Designing an antibody Fv against an RHS repeat protein

The target is an RHS repeat domain-containing protein from Bacillaceae, possibly a single domain of it.

Target sequence (residues written without a prefix): MNNNTSGKISSITDTNGNTITFVYDASGKLTKIQDASGRATSISFGTNGYVSSVTDPAGRITSYSYDASGNMTNVTNPEGKV

Starting Fv (heavy chain H: and light chain L:, each numbered sequentially): VH: QVQLVQSGAEVKKPGSSVKVSCKASGGTLIIDIISWVRQAPGQGLEWMGWILPIYGMINYAQKFQGRVIITADESSNTAYMELNSLKSEDTAVYYCAKDKQHDDGEPPKTLHLILDIWGQGTMVTVSS VL: DIVLTQTPLSLPVSLGDQASISCRSSQSLVDSDGNTVLHWYLQKPGQSPKLLIYKVSNRASGVPDRFSGSGSGTDFTLKISRVEAEDLGVYFCSQSLSFSQVTFGAGTKLELK

Folding the sequences together gives this model.
Amino acid sequence: MNNNTSGKISSITDTNGNTITFVYDASGKLTKIQDASGRATSISFGTNGYVSSVTDPAGRITSYSYDASGNMTNVTNPEGKV
Amino acid sequence: QVQLVQSGAEVKKPGSSVKVSCKASGGTLIIDIISWVRQAPGQGLEWMGWILPIYGMINYAQKFQGRVIITADESSNTAYMELNSLKSEDTAVYYCAKDKQHDDGEPPKTLHLILDIWGQGTMVTVSS
Amino acid sequence: DIVLTQTPLSLPVSLGDQASISCRSSQSLVDSDGNTVLHWYLQKPGQSPKLLIYKVSNRASGVPDRFSGSGSGTDFTLKISRVEAEDLGVYFCSQSLSFSQVTFGAGTKLELK
């Protein structure tokens, strides 16, 4: 599947030849990263402009919270571990 | 704005290893490309490698392949560089640096490392 | 490996002088998208390097317009129209044509006469 409906695409290739594709929205925020097999990790941003969550290809969500200075205060993985 | 704060200076004996930390603030480093660069006293800059933590994707500079291990820990928001089998020639300041974010226009089709935010550096001295 | 050769290695100046620093690449720094991936960093005494100019001519945030970059292909120049005291330090050019190899020039030390 190659439908990047809103996205601009950039890529990198590691030393083993594996390519990662970065998909950005119209405002320039990174919204998705895809591996060479097409598995996608989605990124959401909070109103503070920082990453609020990451959703892996299996749909598991890791959430991030921040203090007023933007320092990360919690990471909650898909199993609720901080 | 993201800040990178590195661990303190270290004195090591030849043959040992060092592990330098690089803690991010002002966001999470999970989607950032973090590079490590060193500078021997009075010398220029030498790129060592990078990590993209979200996938654990890593590239090492050829010179350091087999001696350097770059990792990241999501829960502590910290990247690490470990250099093994230390020699006196490894005496240097070690920096972490974050790739520049796109904040205008179209991102390039192929991303290129532009080291925007640098840690304060960690002096590692290798002496007998 | 792509080699970057900076000249001069030391550039003595008086405050208010114009300064010009050259960086020559052993091969073209133009990628398949037409981007030229040559950057400039300033390292002031006792400090970390700081991004000054990226992709030949784009000033990083907060960099005064007295700094300008130019060049193409293999030959690049950083110019300072009027040197101020805070401009003193070592200037490095860098290329990042490939994520598997980032290299730096040896540096040009801008110092008072």

Every structure and every effect on binding described here comes from computer prediction, and none has been measured.

The first mutant changes H:Asn59 to Arg, H:Pro107 to Gln and H:Lys109 to Ser, and the modelled interaction stays about the same. In CDR-H2, the arginine rests against Thr15 as the asparagine did. In CDR-H3, the glutamine gives up the proline's contact with Tyr24 and only grazes Lys8, and the loop's backbone hydrogen bonds to Ser10 and Ser11 disappear. This particular grip of the loop seems to matter little. The starting Fv remains the working design.

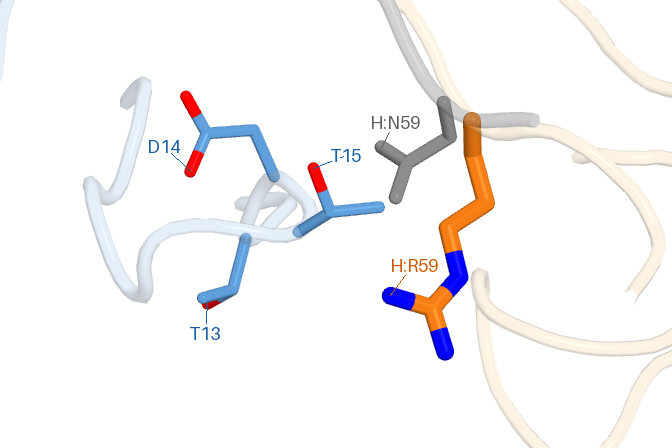
H:Asn59 to Arg near Thr13, Asp14 and Thr15, with the old side chain gray, the new one orange and target residues blue. In every panel, a dashed line is a polar contact in that particular model; the description keeps to bonds found in a majority of the models.

Changing H:Gly27 to Met, H:Ile54 to Tyr and H:Leu111 to Arg gives a mutant that comes out behind in the prediction. CDR-H1 loses the backbone hydrogen bond from H:Gly27 to Gly70. The tyrosine hydrogen-bonds to Thr41 but loses the isoleucine's contact with Ile33, and the arginine keeps Phe22 while letting go of Ser10 and Ile12. Reduced hydrophobic contact is a plausible cause, though no single substitution can be blamed.

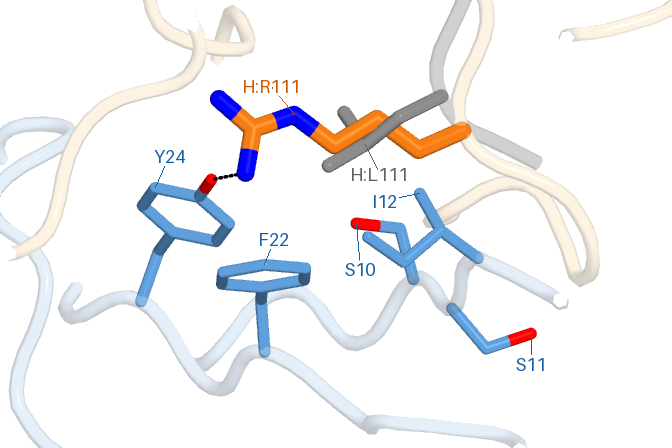
H:Leu111 to Arg, with Ser10, Ser11, Ile12, Phe22 and Tyr24.

H:Ile30 to Met, in CDR-H1, leaves predicted binding essentially unchanged. The isoleucine only brushes Val54 and Tyr64, and the methionine only brushes Tyr64. Small gains in CDR-H3 accompany losses in CDR-H1. With so little contact of its own, this position apparently accepts either hydrophobic side chain.

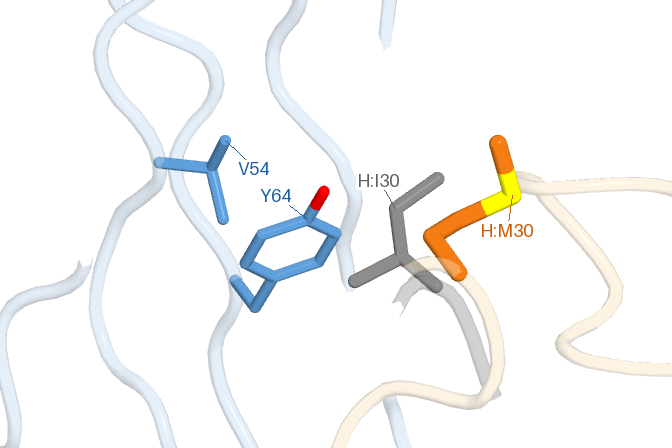
H:Ile30 to Met beside target Val54 and Tyr64.

The next mutant combines H:Ile54 to Val, H:His102 to Pro and L:Ser100 to Asn, and it comes out level in the prediction. The shorter valine trades Ile33 and Thr41 for target Val54, so it still finds a hydrophobic partner. The proline lies against Tyr24 as the histidine did, and the asparagine loses only a faint contact with Thr15.

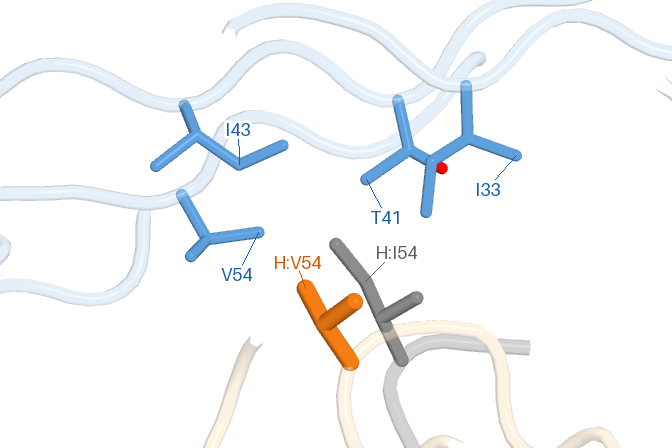
H:Ile54 to Val, with target Ile33, Thr41, Ile43 and Val54.

With H:Leu111 to Phe, the complex is predicted to be about as stable as before. The ring meets the same Ser10, Ile12 and Phe22 as the leucine, and the backbone hydrogen bond to Ser11 survives. There is room for an aromatic group here, but the extra bulk finds no new partner.

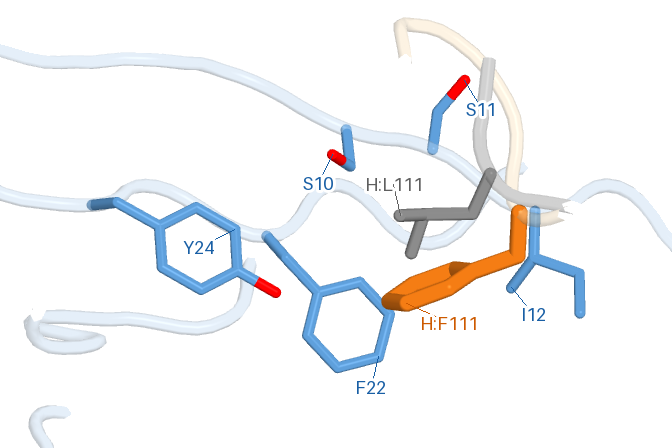
H:Leu111 to Phe among Ser10, Ser11, Ile12, Phe22 and Tyr24.

L:Ser100 to Ala, in CDR-L3, makes the modelled interaction stronger. Both side chains sit at the edge of the interface, just within reach of Thr15, and no new contact appears. Removing a hydroxyl that has no bonding partner on the target might help, but the contacts do not explain the gain. This mutant becomes the working design.

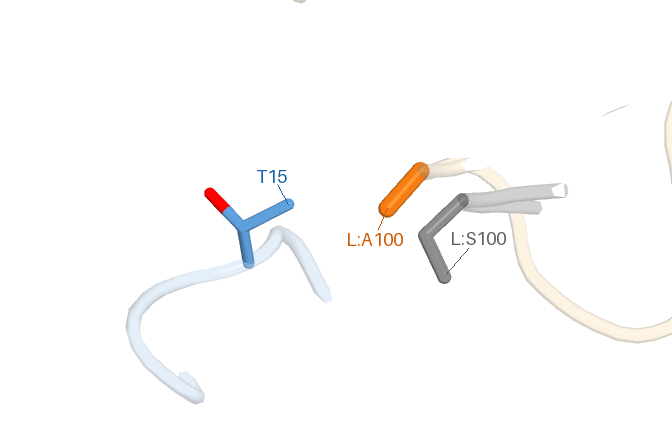
L:Ser100 to Ala next to Thr15.

H:Leu111 to Gln comes out even with the new working design in the prediction. Glutamine keeps the leucine's contacts with Ser10, Ser11, Ile12 and Phe22, and its amide adds hydrogen bonds to Ser10 and Tyr24. Those bonds may simply repay the cost of taking a polar group out of water. The substitution is not kept.

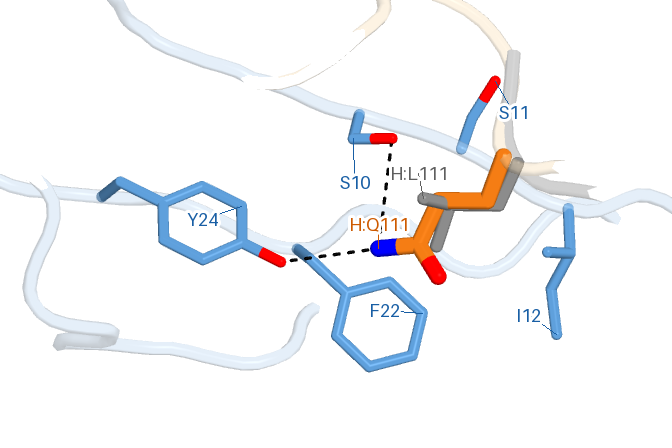
H:Leu111 to Gln, with Ser10, Ser11, Ile12, Phe22 and Tyr24.

A mutant carrying H:Met57 to His, H:His102 to Phe and H:Leu111 to Gln is no more or less likely to bind, by the model. In CDR-H2, the histidine hydrogen-bonds to Asp14 and stays against Ile20, but loses the methionine's contact with Ile12. The phenylalanine touches Tyr24 and Gly28 just as its predecessor did, and the glutamine again bonds to Ser10 and Tyr24. Added hydrogen bonds do not automatically bring an advantage.

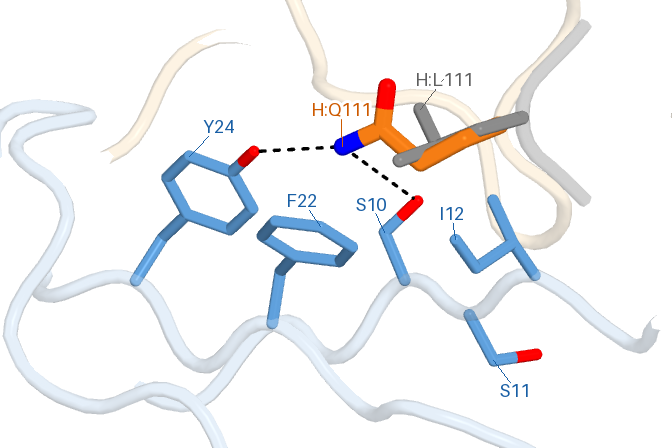
H:Leu111 to Gln in the triple mutant, surrounded by Ser10, Ser11, Ile12, Phe22 and Tyr24.

Together, H:Thr28 to Tyr, H:Ile31 to Phe and H:Thr110 to Gly are predicted to destabilize the complex severely. The model cannot place this mutant reliably, so only the old contacts can guide us. In CDR-H1, H:Thr28 lies against Val51, and H:Ile31 nestles among Leu30, Ile33, Phe45 and Val51. Two large rings may overcrowd that surface, while glycine could loosen CDR-H3 at a position that only skims Ser11.

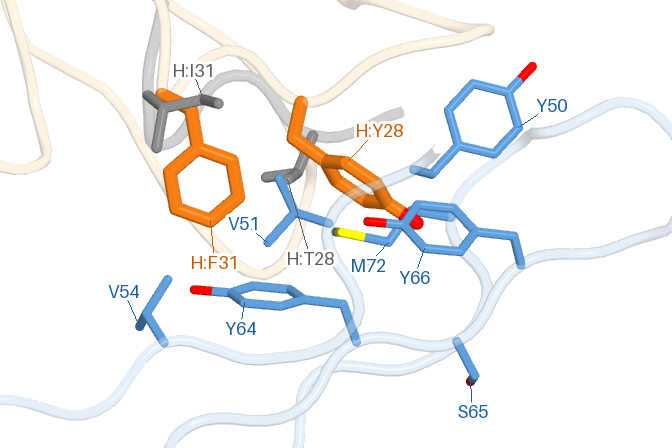
H:Ile31 to Phe and H:Thr28 to Tyr, laid onto the earlier pose, near Tyr50, Val51, Val54, Tyr64, Tyr66 and Met72.

Substituting H:Leu29 to Phe, H:Tyr55 to Arg and L:Asn35 to Asp makes little difference to the modelled interaction. Only H:55 is in steady contact with the target. Arginine there loses the tyrosine's hydrogen bonds to the target backbone, but keeps Ile33 and a hydrogen bond to Thr41. It also forms a salt bridge with Asp35 while approaching the positive Arg39, so attraction and repulsion may cancel.

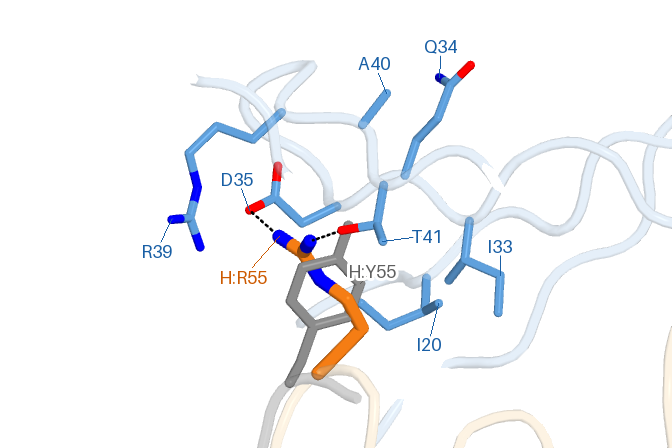
H:Tyr55 to Arg, with Ile33, Asp35, Arg39 and Thr41 among the target residues shown.

After H:Ile31 to Pro, H:Tyr55 to Lys and H:Pro107 to Tyr, the Fv is far less likely to bind, by the model. No dependable arrangement of the complex emerges. The substitutions disturb the hydrophobic contacts of H:Ile31, the hydrogen bonds of H:Tyr55 and the fit of H:Pro107 against Lys8 and Tyr24. Earlier mutants tolerated other changes at H:55 and H:107, so suspicion falls on H:31, where proline would also constrain the backbone.

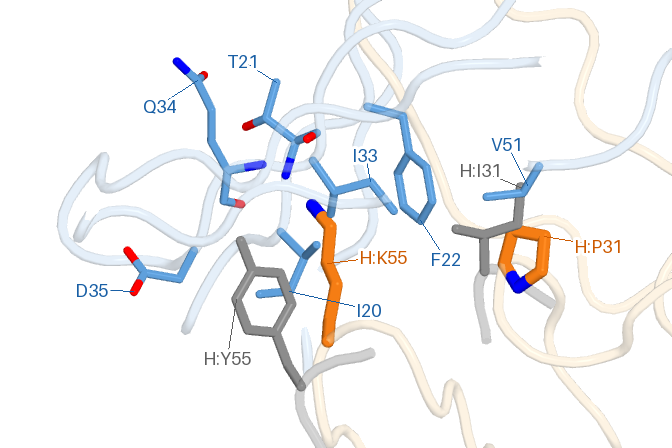
H:Tyr55 to Lys and H:Ile31 to Pro, laid onto the earlier pose, near Ile20, Phe22, Ile33, Asp35 and Val51.

H:Ile31 to Met, on its own, makes the modelled interaction much weaker. Methionine still reaches Leu30, Phe45 and Val51, exchanging Ile33 for Ile43. Elsewhere, H:Gly26 loses its backbone hydrogen bond to Gly70, and the framework residue H:Glu74 no longer lies against Tyr64 and Val75. Hydrophobicity alone is therefore not enough. The particular shape of isoleucine probably seats CDR-H1 so that the neighboring contacts can form.

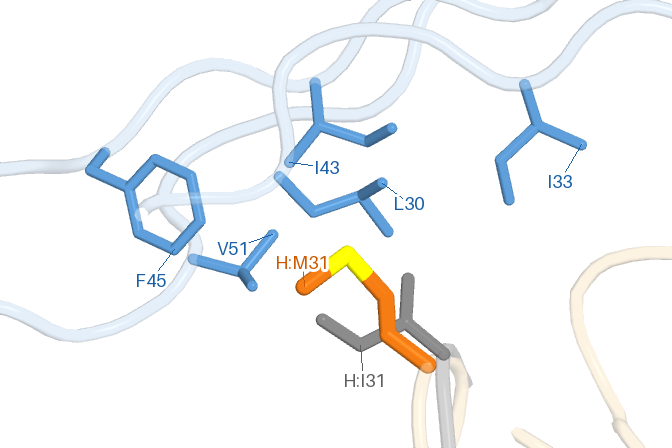
H:Ile31 to Met among Leu30, Ile33, Ile43, Phe45 and Val51.

The combination of H:Met57 to His, H:Thr110 to Phe and H:Leu111 to Gln is predicted to stabilize the complex. The binding pose shifts. Where the threonine only skimmed Ser11, the phenylalanine settles among Ile9, Phe22, Leu30 and Ile33, and its backbone hydrogen-bonds to Ile9 and Tyr24. The glutamine moves away to graze Ser6, Gly7 and Ile9, and the histidine bonds to Asp14. The histidine and glutamine appeared together earlier without benefit, which points to the ring filling a hydrophobic patch, although it is never tested alone. All three substitutions enter the working design.

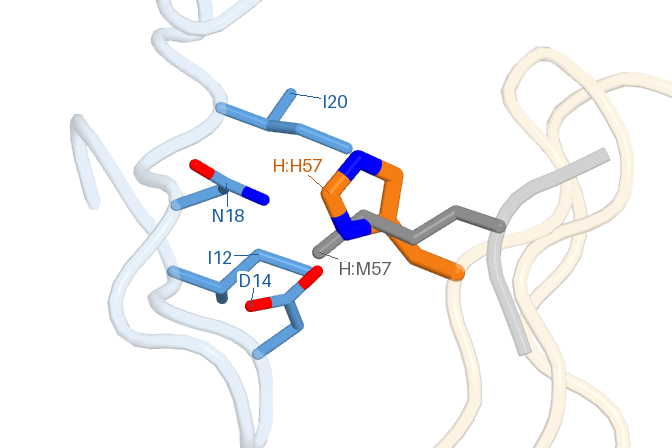
H:Met57 to His, with Ile12, Asp14, Asn18 and Ile20.

With H:Ile30 to Pro, H:Ile31 to Val and H:Phe110 to Leu, the Fv falls far behind in the prediction. The model finds no trustworthy placement for it. Valine shortens the side chain that meets Ile33, Ile43, Phe45 and Val51, leucine removes the ring beside Phe22, and proline may distort CDR-H1. Any of these could contribute, and the result again fits a sensitivity to shape at H:31.

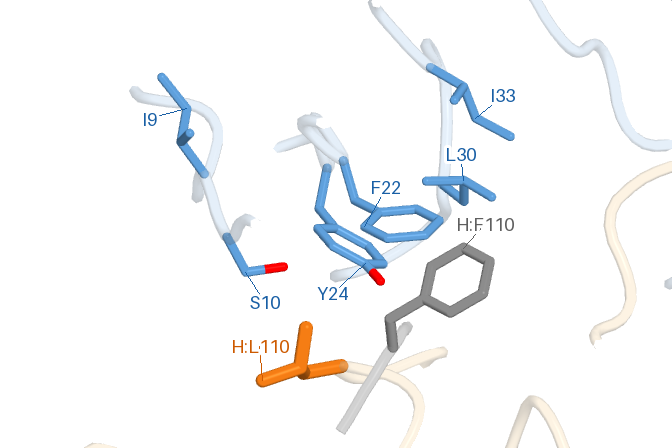
H:Phe110 to Leu, with Ile9, Ser10, Phe22, Tyr24, Leu30 and Ile33.

Changing H:His102 to Phe, H:Pro108 to Ser and H:Phe110 to Thr strengthens the modelled interaction. The pose shifts again. The restored threonine has no lasting target contact, but H:Phe102, replacing a histidine that had lost touch with the target, takes over much of the hydrophobic patch: Ile9, Phe22, Tyr24 and Leu30. The serine gives up the proline's contact with Phe45 and makes backbone hydrogen bonds with Lys8 and Ser10. Unlike proline, it has a backbone NH to donate. Since H:Phe102 brought no gain in an earlier combination, its value probably depends on the loop's arrangement. This mutant is the new working design.

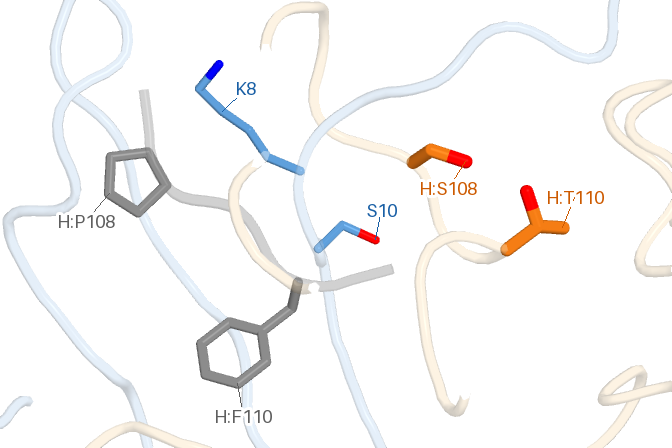
H:Phe110 to Thr and H:Pro108 to Ser near Lys8 and Ser10, with the old binder laid onto the new pose.

H:Asp104 to Trp, L:Gly34 to Leu and L:Asn58 to Ser together weaken the modelled interaction greatly. The tryptophan gains contact with Lys8, Ala26 and Gly28, whereas the aspartate only grazed Ser6 to Lys8. However, H:Phe102 loses Ile9 and Phe22. In the light chain, the leucine loses the glycine's slight contact with the target's N-terminus, and the serine loses the asparagine's hydrogen bond to the Asn4 backbone. The new bulk may displace CDR-H3, but the light-chain losses could matter as much.

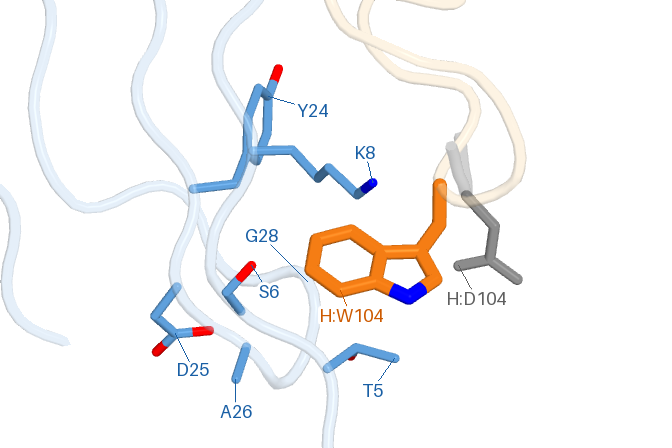
H:Asp104 to Trp near Lys8, Tyr24, Ala26 and Gly28, with the old binder laid onto the new pose.

The single substitution H:Asp103 to Ser is predicted to destabilize the complex sharply. The aspartate hydrogen-bonds to Ser6, and its backbone bonds to Gly7 and Lys8. Serine holds none of these contacts. The loss spreads along CDR-H3, as H:Gln101 releases Ile9 and H:Phe102 releases Phe22. The aspartate probably secures the loop against the target's N-terminal segment and so positions its neighbors. It stays in the working design.

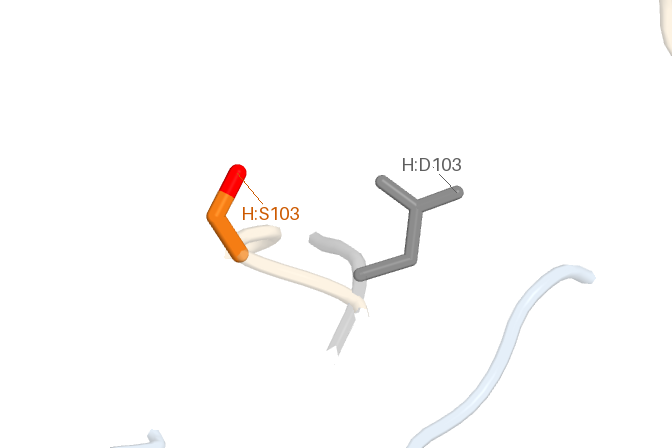
H:Asp103 to Ser, with the old binder laid onto the new pose and no target residue close enough to be drawn.

The best design overall carries L:Ser100 to Ala, H:Met57 to His, H:His102 to Phe, H:Pro108 to Ser and H:Leu111 to Gln, with H:110 back at its original threonine. It comes out far ahead of the starting Fv in the prediction, and the model is confident of its interface.

Final Fv: VH: QVQLVQSGAEVKKPGSSVKVSCKASGGTLIIDIISWVRQAPGQGLEWMGWILPIYGHINYAQKFQGRVIITADESSNTAYMELNSLKSEDTAVYYCAKDKQFDDGEPSKTQHLILDIWGQGTMVTVSS VL: DIVLTQTPLSLPVSLGDQASISCRSSQSLVDSDGNTVLHWYLQKPGQSPKLLIYKVSNRASGVPDRFSGSGSGTDFTLKISRVEAEDLGVYFCSQSLSFAQVTFGAGTKLELK

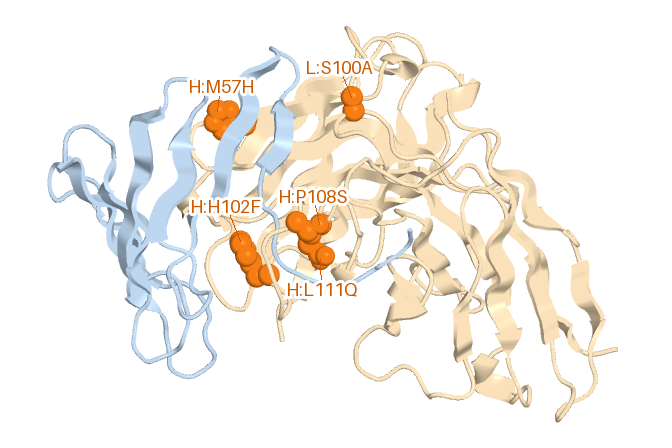
The whole final complex, with the target pale blue, the binder pale orange and the side chains that differ from the start as orange spheres.

For this target, the predictions favor hydrophobic side chains of the right shape, supported by backbone hydrogen bonds. H:31 wants isoleucine against Ile33 and Val51. CDR-H3 does best with an aromatic ring in the patch around Ile9, Phe22 and Leu30, supplied by H:Phe102 in the final pose. It also wants aspartate at H:103 to hold Ser6 to Lys8, while H:Ser108 pairs with the backbone of Lys8 and Ser10. These last two positions suit small polar residues, though serine cannot stand in for the aspartate.

Around this core, the favored design keeps H:Trp50 against Ile12, H:His57 bonded to Asp14, H:Gly26 and H:Gly27 bonded to Gly70, and alanine at L:100. Polar light-chain residues, including L:Asn35 and L:Asn58, hold the target's N-terminus. The predictions argue against replacing H:Ile31 or H:Asp103 and, less directly, against proline or large rings near H:31 and added bulk at H:104 or L:34. A new contact is of little use if it dislodges the residues that already anchor the loops.